Nanobody side-chain preferences at a Salicaceae TF-B3 domain-containing protein

The site on this TF-B3 domain-containing protein from Salicaceae mixes hydrophobic side chains with acidic and basic ones across strands and adjoining loops. A binder has to cover the nonpolar surface while leaving the charged groups either paired or exposed to water.

Target sequence: MEKIFTKKLNNIDIERRIVLSENLIKGFPRGHEEYLKFKDEDGRVWTFRCRVPPGGSSRPALSGDWFVFVRSKQLKVGDVIEIALDREKDRSGVDQFTIRFKKQLDR

Starting nanobody (VHH): QLQLVESGGGLVQAGGSMRLSCAASRNVFLYSMGWHRQAPGKQRELVAKIIVNITSYADSVKGRFTISRDNTKNTVYLQMNSLKVEDTAVYYCAAFVPSTDEFYWGQGTQVTVSS

Modelled complex:
């Protein structure tokens, strides 16, 4: 499991879309859109829309089923998400994006 | 469709260096890009791979080979240093598309390391 991105969720992440770090956008194409599949800890696959709008300071963001994921997992401000890569040992060259979360202690 | 074209192979003396290039026909940043090799009489093996900025290497090439990319040119590179005769093989560029579970392959480029 190779960690790609970790973020403590804010209001915008919960309500609209999660913005990814600039380290992830170093090589990401501007103006392109990709639908990416992420497997959660229960084995469910979520399809998120990944896009960087054309423009200076725009960064990639995940949307699409992201909102459904947030609602389904009852994610709230202060919860932490982790995006990682599961590199299959038995099938060389195969990689799978994963998404996990850790709930903040009771609020 | 995704097309991959390898270049940079050839003959090199043991201890030498060589850089392979793989030009993709479109952006491959979110794909798992890799170099595989097949020596005579051997099965094809993964040598190195890169997705986003995460790399992985076969044990036999760690410390000697480096995979990298230039996303402005849709190109992936394999820098091979301290080459050994055992590195002699046809080297193939491959793309694995995680969203569709599909592989795409280049035609291969021969690397020959002479003693």
């Amino acid at each position: 499991m190779e960690k790609i991105f970790t973020k403590k969720l804010n209001n915008i992440d919960i309500e609209r879309r999660i913005v990814l770090s600039e380290n992830l956008i170093k090589g990401f194409p501007r103006g392109h859109e990709e639908y990416l599949k992420f497997k959660d800890e229960d084995g469910r696959v979520w399809t998120f829309r990944c896009r960087v709008p054309p423009g200076g300071s725009s960064r990639p963001a995940l949307s699409g089923d992201w909102f459904v994921f947030v609602r389904s997992k009852q994610l709230k401000v202060g919860d932490v998400i982790e995006i990682a890569l599961d590199r299959e040992k038995d099938r060389s060259g195969v990689d799978q994006f994963t998404i996990r979360f850790k709930k903040q202690l009771d609020r | 469709q995704l097309q991959l074209v390898e270049s940079g192979g050839g003959l090199v003396q043991a201890g030498g260096s060589m850089r392979l290039s793989c030009a993709a026909s479109r952006n491959v940043f979110l794909y798992s890009m890799g170099w595989h090799r097949q020596a005579p009489g051997k099965q094809r093996e993964l040598v190195a791979k890169i997705i986003v900025n995460i790399t992985s290497y076969a044990d036999s090439v760690k410390g000697r080979f480096t995979i990298s990319r230039d996303n402005t040119k849709n190109t992936v590179y394999l820098q091979m240093n301290s080459l050994k005769v055992e590195d002699t093989a046809v080297y193939y560029c491959a793309a694995f598309v995680p969203s569709t579970d599909e592989f795409y392959w280049g035609q291969g480029t021969q690397v020959t390391v002479s003693s």

The structures and binding effects here are model predictions, and experiments might show otherwise. Numbering is sequential along each chain.

Initially, binder CDR1 residues F29 and L30 lie against target F28, while I51 and I54 in CDR2 surround target L85. Target D95 accepts a hydrogen bond from binder S32 and forms a salt bridge with binder K49. In CDR3, F96 and F103 cover target V94. Each variant is built from, and compared with, the best design so far, called the reference. All edits are in the binder.

1. S32D/I54E gives a large predicted loss. In the reference, binder S32 hydrogen-bonds to target D95, and binder I54 rests against target E2, I4, L85 and R87. The variant cannot be placed reliably. Repulsion of the new carboxylates by target D95 and E2 is plausible, but the edits are not separated.

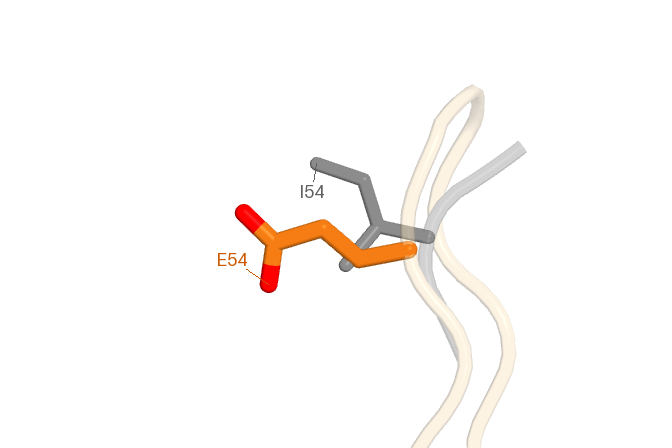
I54E with the old binder laid onto the new pose, old side chain gray and new orange; target residues, blue in close-ups, are too distant to be drawn. Each close-up shows one of several predicted models, with close polar atoms joined by dashes; the text counts only contacts that most of the models share.

2. F29Y/I50V/F103M leaves predicted affinity about level. Binder Y29 exchanges target F28 for L24, I25 and G27, hydrogen-bonding to the L24 backbone. Binder V50 in CDR2 gives up a marginal contact with target R87, and binder M103 keeps target G93 but loses V94. These changes may offset one another, and the starting design remains the reference.

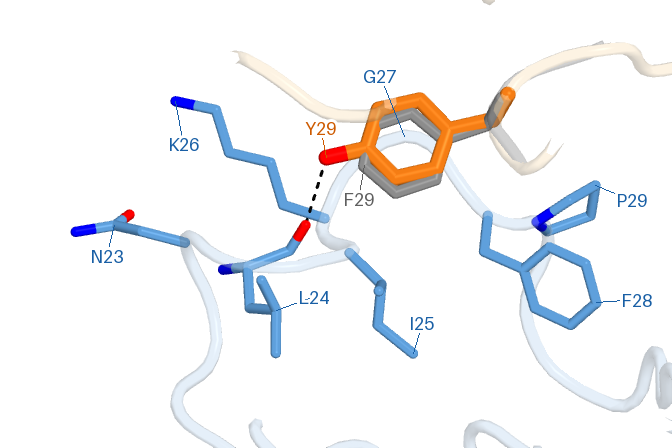
F29Y beside target L24, I25, G27 and F28.

3. I51P underperforms severely in silico. Binder I51 sits against target L85, D95 and F97, whereas the proline variant has no dependable modelled position. Proline reaches less far, lacks an amide hydrogen and restricts the backbone, so it may both remove hydrophobic contact and distort CDR2.

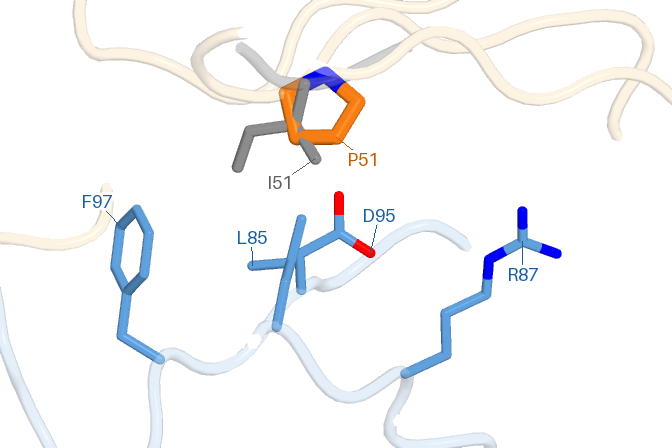
I51P with target L85, R87, D95 and F97.

4. With F29T, predicted affinity rises. Threonine keeps the contact with target F28 and adds I25, which neighboring binder L30 now also reaches. Removing the ring may let CDR1 settle more closely against this target loop. The variant becomes the reference.

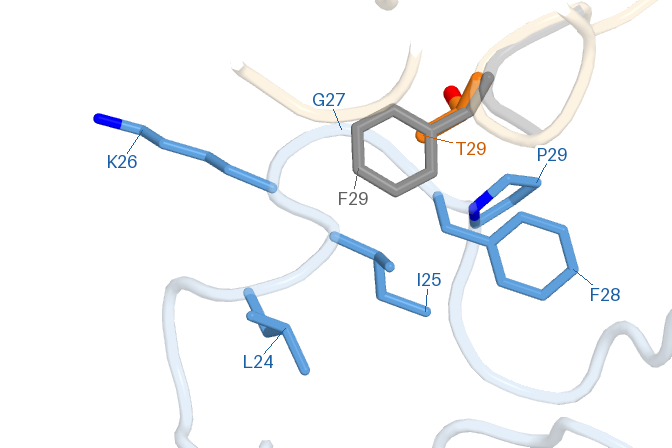
F29T along the target loop from L24 to P29.

5. T29I/L30I/F96N comes out behind in the prediction. Binder I29 retains the partners of threonine, but binder I30 loses target I25 and F28, keeping E34 and L36. Binder N96 only grazes target V94 and D95, which phenylalanine covers. Poorer nonpolar coverage by either CDR1 or CDR3 could account for the result.

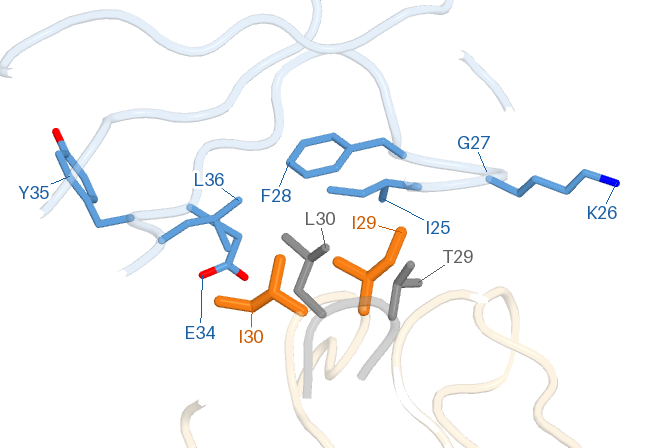
L30I and T29I near target I25, F28, E34 and L36.

6. T29F/L30I/F103L is computed to be strongly unfavorable. In the reference, binder T29 and L30 share target I25 and F28, and binder F103 meets target G93 and V94. No trustworthy arrangement emerges for the variant. Undoing the favorable F29T edit probably contributes, although the other edits may also matter.

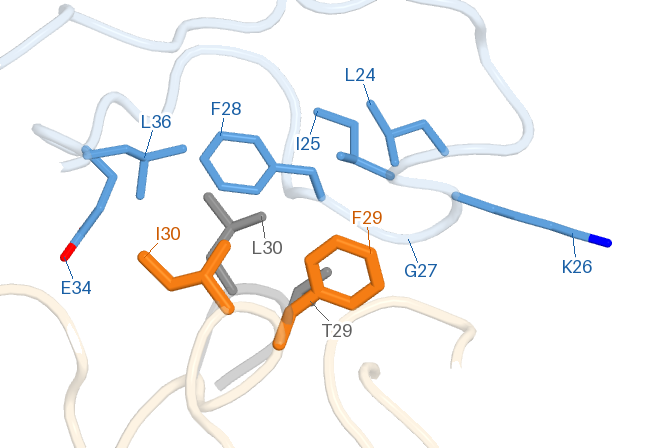
L30I and T29F with target I25, F28, E34 and L36.

7. F96M makes no clear difference to the prediction. Methionine lies against target V94 and D95 as phenylalanine does, suggesting that a flexible nonpolar chain can replace the ring. Elsewhere, CDR3 gains contact with target E34 through L36 while CDR2 loses some with target R87. The edit is not retained.

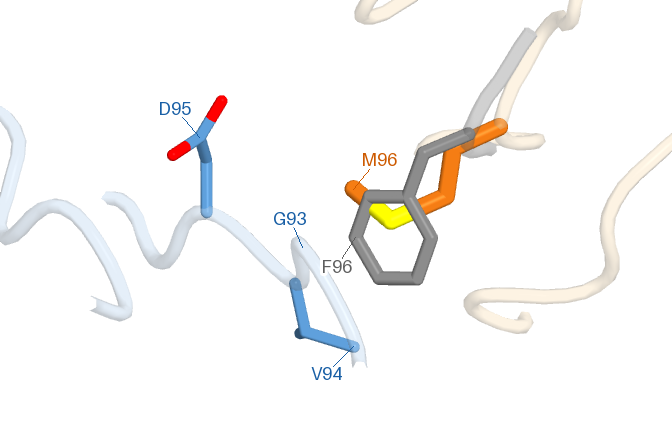
F96M beside target G93, V94 and D95.

8. T29L/S32T outperforms the reference in silico and replaces it. Binder L29 keeps target I25 and F28. Binder T32 preserves the hydrogen bond to target D95 but drops that to the G93 backbone, while binder K49 gains one to the target V94 backbone. Leucine may better suit its nonpolar partners, though either edit could supply the gain.

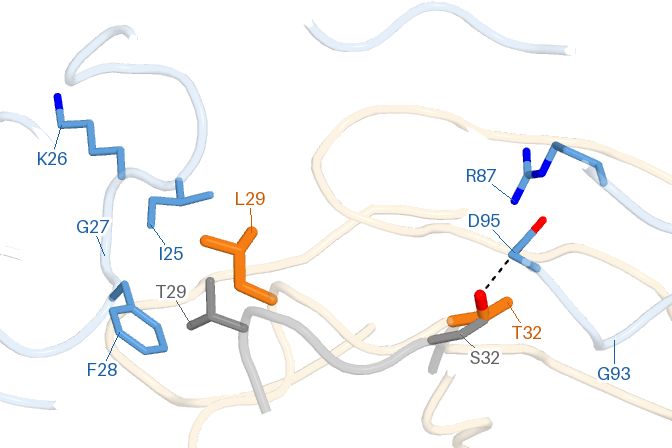
T29L and S32T with target I25, F28, G93 and D95.

9. Predicted affinity falls sharply with I51T/I54F/F96M. In the reference, binder I51 meets target L85 and F97, binder I54 meets target E2, I4, L85 and R87, and binder F96 meets target V94. The variant's placement is uncertain. Because F96M alone is neutral in variant 7, added polarity at 51 or bulk at 54 is the likelier cause.

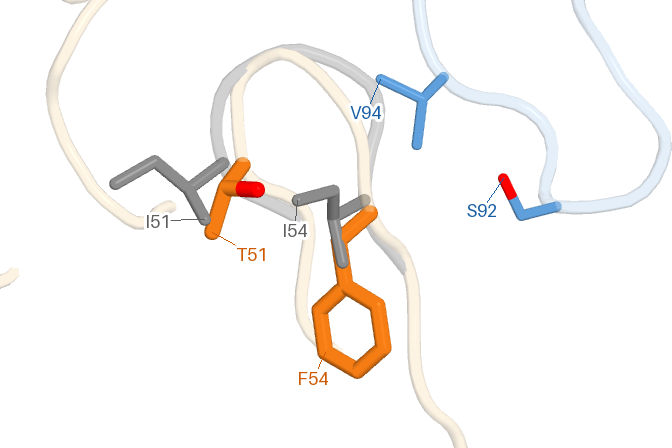
I54F and I51T, with the old binder laid onto the new pose and target S92 and V94 drawn.

10. Y31L/V52M/E102R yields a predicted gain and is carried forward. Binder L31 firms up a marginal contact with target E34, and binder M52 reaches target F97, whereas valine only skims target L24. Binder R102 in CDR3, like the glutamate it replaces, has no persistent target partner. Binder R26 also gains a salt bridge with target E34. Fuller packing and this ion pair may both help, but no edit is isolated.

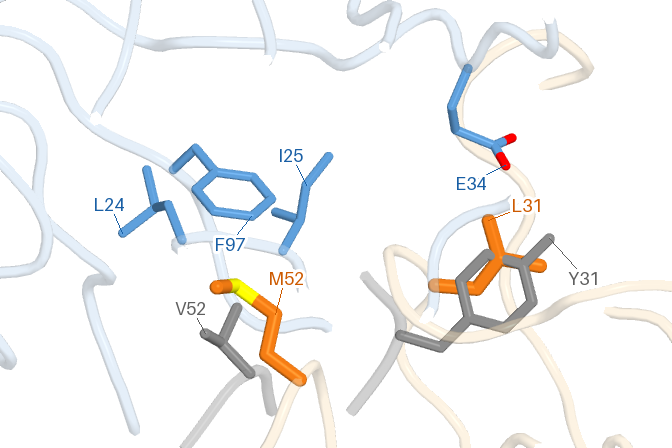
V52M and Y31L among target L24, I25, E34 and F97.

11. R26E/L30V/I54Y comes out far behind in the prediction. The edits reverse the charge paired with target E34, shorten the leucine contacting target I25, F28 and L36, and enlarge the residue beside target L85 and R87. Any of these could be costly, and the modelled complex is too uncertain to distinguish them.

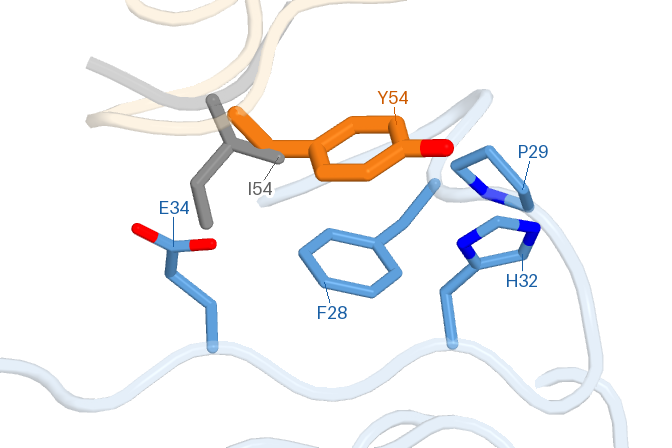
I54Y, with the old binder laid onto the new pose and target F28, P29, H32 and E34 drawn.

12. L31F/M33I/F103L is computed to be favorable and becomes the reference. Binder F31 stays against target E34, position 33 has no lasting target contact before or after, and binder L103 leaves target V94 to brush S92. Binder T32 regains packing with target D95, while binder L30 loses target E34 and C50. These contacts do not readily explain the gain.

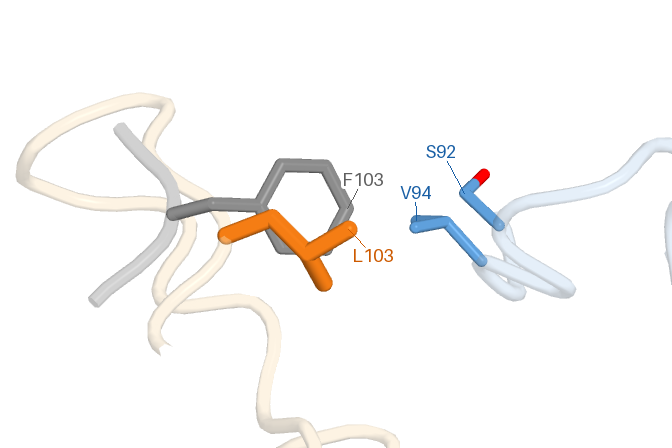
F103L near target S92 and V94.

13. L30W produces a large predicted loss. Tryptophan retains the leucine's contacts with target I25, F28 and L36 and adds E34, C50 and F97. The ring may crowd this hydrophobic patch or strain CDR1, although the contacts alone show neither. Touching more of the target does not necessarily mean fitting it better.

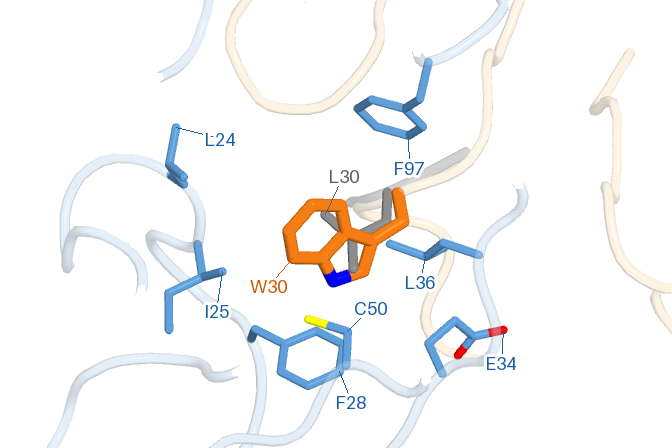
L30W amid target I25, F28, E34, L36, C50 and F97.

14. F31L/T32S underperforms in silico. Binder L31 has only a glancing contact with target E34. Binder S32 keeps the hydrogen bond to the target D95 side chain, but loses V94 and switches its backbone partner from D95 to G93. Both edits reverse parts of earlier gains, suggesting that the ring, the threonine methyl group or both provide useful packing.

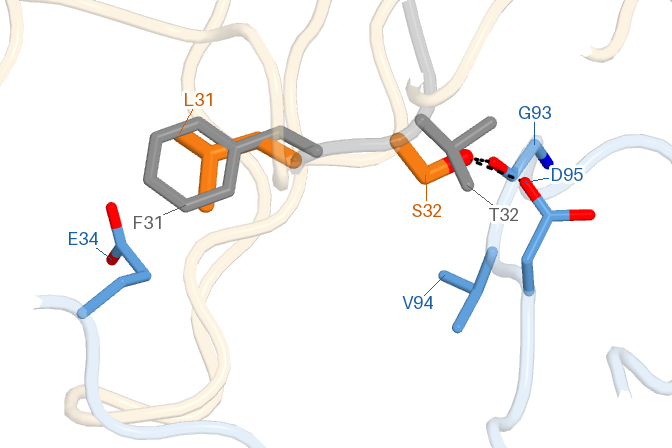
T32S and F31L with target E34, G93, V94 and D95.

15. With N27I/F31G/S56R, predicted affinity falls steeply. In CDR1, I27 loses the asparagine's hydrogen bond to the target G27 backbone and shifts from target P29 to H32. Target E34 loses both its contact with binder position 31 and its salt bridge with binder R26. In CDR2, R56 pairs with target E2 but approaches the like charge of target R87. The CDR1 losses plausibly outweigh the new pairing.

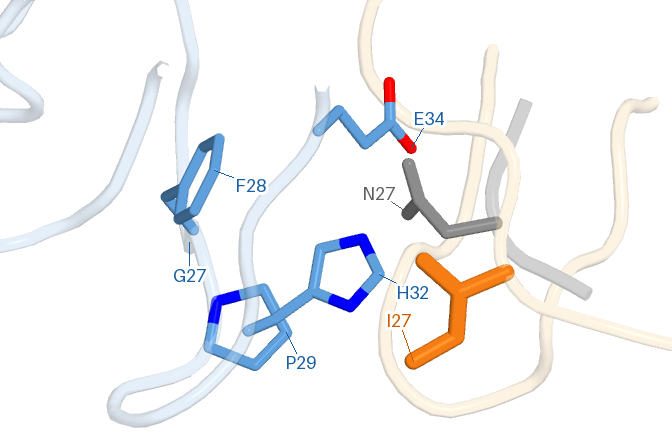
N27I beside target G27, F28, P29, H32 and E34.

16. S56E/L103W is computed to be unfavorable. Binder E56 turns a faint contact with target R87 into a salt bridge, and binder W103 rests on target V94, whereas leucine only skims S92. These apparent improvements leave the loss unexplained. The cost of desolvating glutamate or accommodating tryptophan is a possibility.

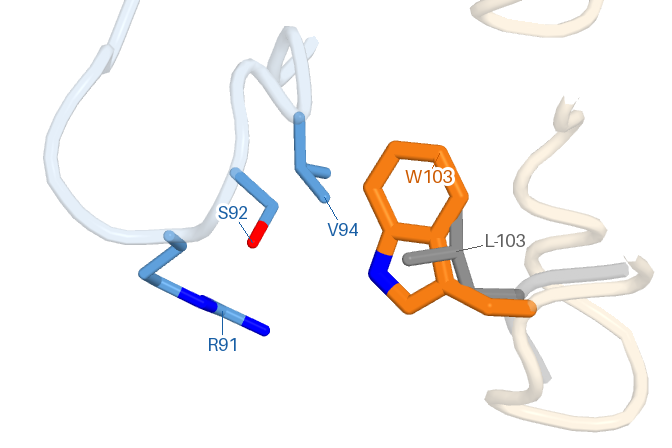
L103W near target R91, S92 and V94.

17. L30I/K49G/S99L underperforms by a wide margin in silico. In the reference, binder K49 pairs with target D95 and hydrogen-bonds to the target backbone at E88 and G93, while binder S99 lightly touches target E34 and Y35. The variant has no reliable placement. Removing the lysine network is a plausible cause, but L30I also alters the side chain facing target I25, F28 and L36.

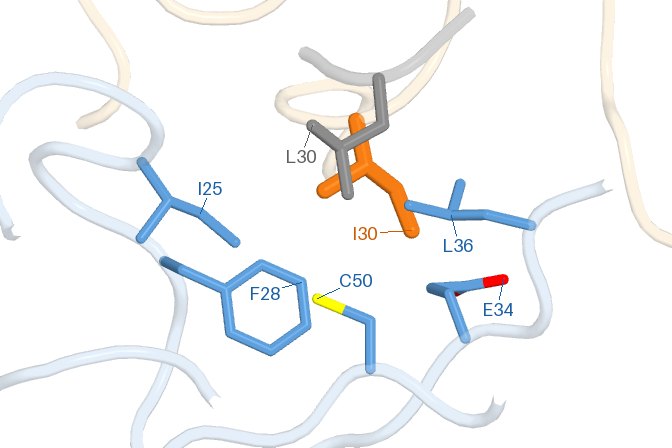
L30I with target I25, F28, E34, L36 and C50.

18. F31K/T55Q/P98Y is about even with the reference in the prediction and is not adopted. Binder K31 gains a salt bridge with target E34 as binder R26 loses its own. Binder Q55 keeps the main-chain hydrogen bond to target R87. In CDR3, Y98 replaces proline's faint contacts with packing against target L36 and F97 and a hydrogen bond to the D95 backbone, while binder N27 loses its bond to target G27. Gains and losses may cancel.

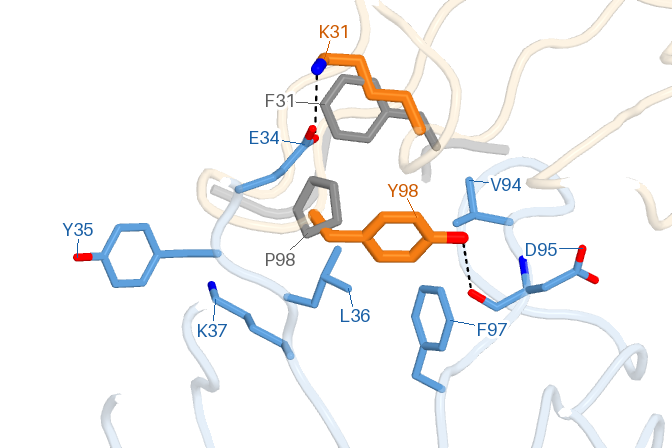
P98Y and F31K with target E34, L36, D95 and F97.

Variant 12 is the best design overall and comes out far ahead of the starting nanobody in the prediction. It carries F29L/Y31F/S32T/M33I/V52M/E102R/F103L, and its interface is modelled with confidence.

Final sequence: QLQLVESGGGLVQAGGSMRLSCAASRNVLLFTIGWHRQAPGKQRELVAKIIMNITSYADSVKGRFTISRDNTKNTVYLQMNSLKVEDTAVYYCAAFVPSTDRLYWGQGTQVTVSS

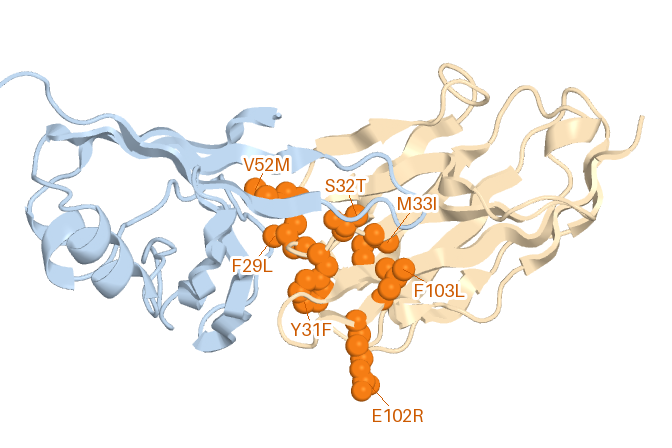
The final complex, with the target pale blue, the binder pale orange and side chains that differ from the start as orange spheres.

The predictions favor medium-sized aliphatic side chains over the target's hydrophobic surface. Binder L29 and L30 cover target I25 and F28, while binder I51, M52 and I54 together cover target I4, L24, L85 and F97. Position 29 accepts threonine or leucine, whereas every variant replacing L30, I51 or I54 falls behind, although only L30W and I51P are tested alone.

Around this core, the favored design gives polar target groups a partner. Binder T32 and K49 engage target D95, binder R26 and F31 meet target E34, binder N27 bonds to the target G27 backbone, and the main chain of binder T55 bonds to target R87. Binder position 96 accepts phenylalanine or methionine against target V94.

The predictions argue against tryptophan at binder position 30 and proline at 51. With less certainty, because the edits come in combination, they also disfavor β-branched residues at 30, acids at 32 or 54, aromatics at 54, and glycine at 31 or 49. Added bulk or an extra salt bridge does not by itself ensure higher predicted affinity.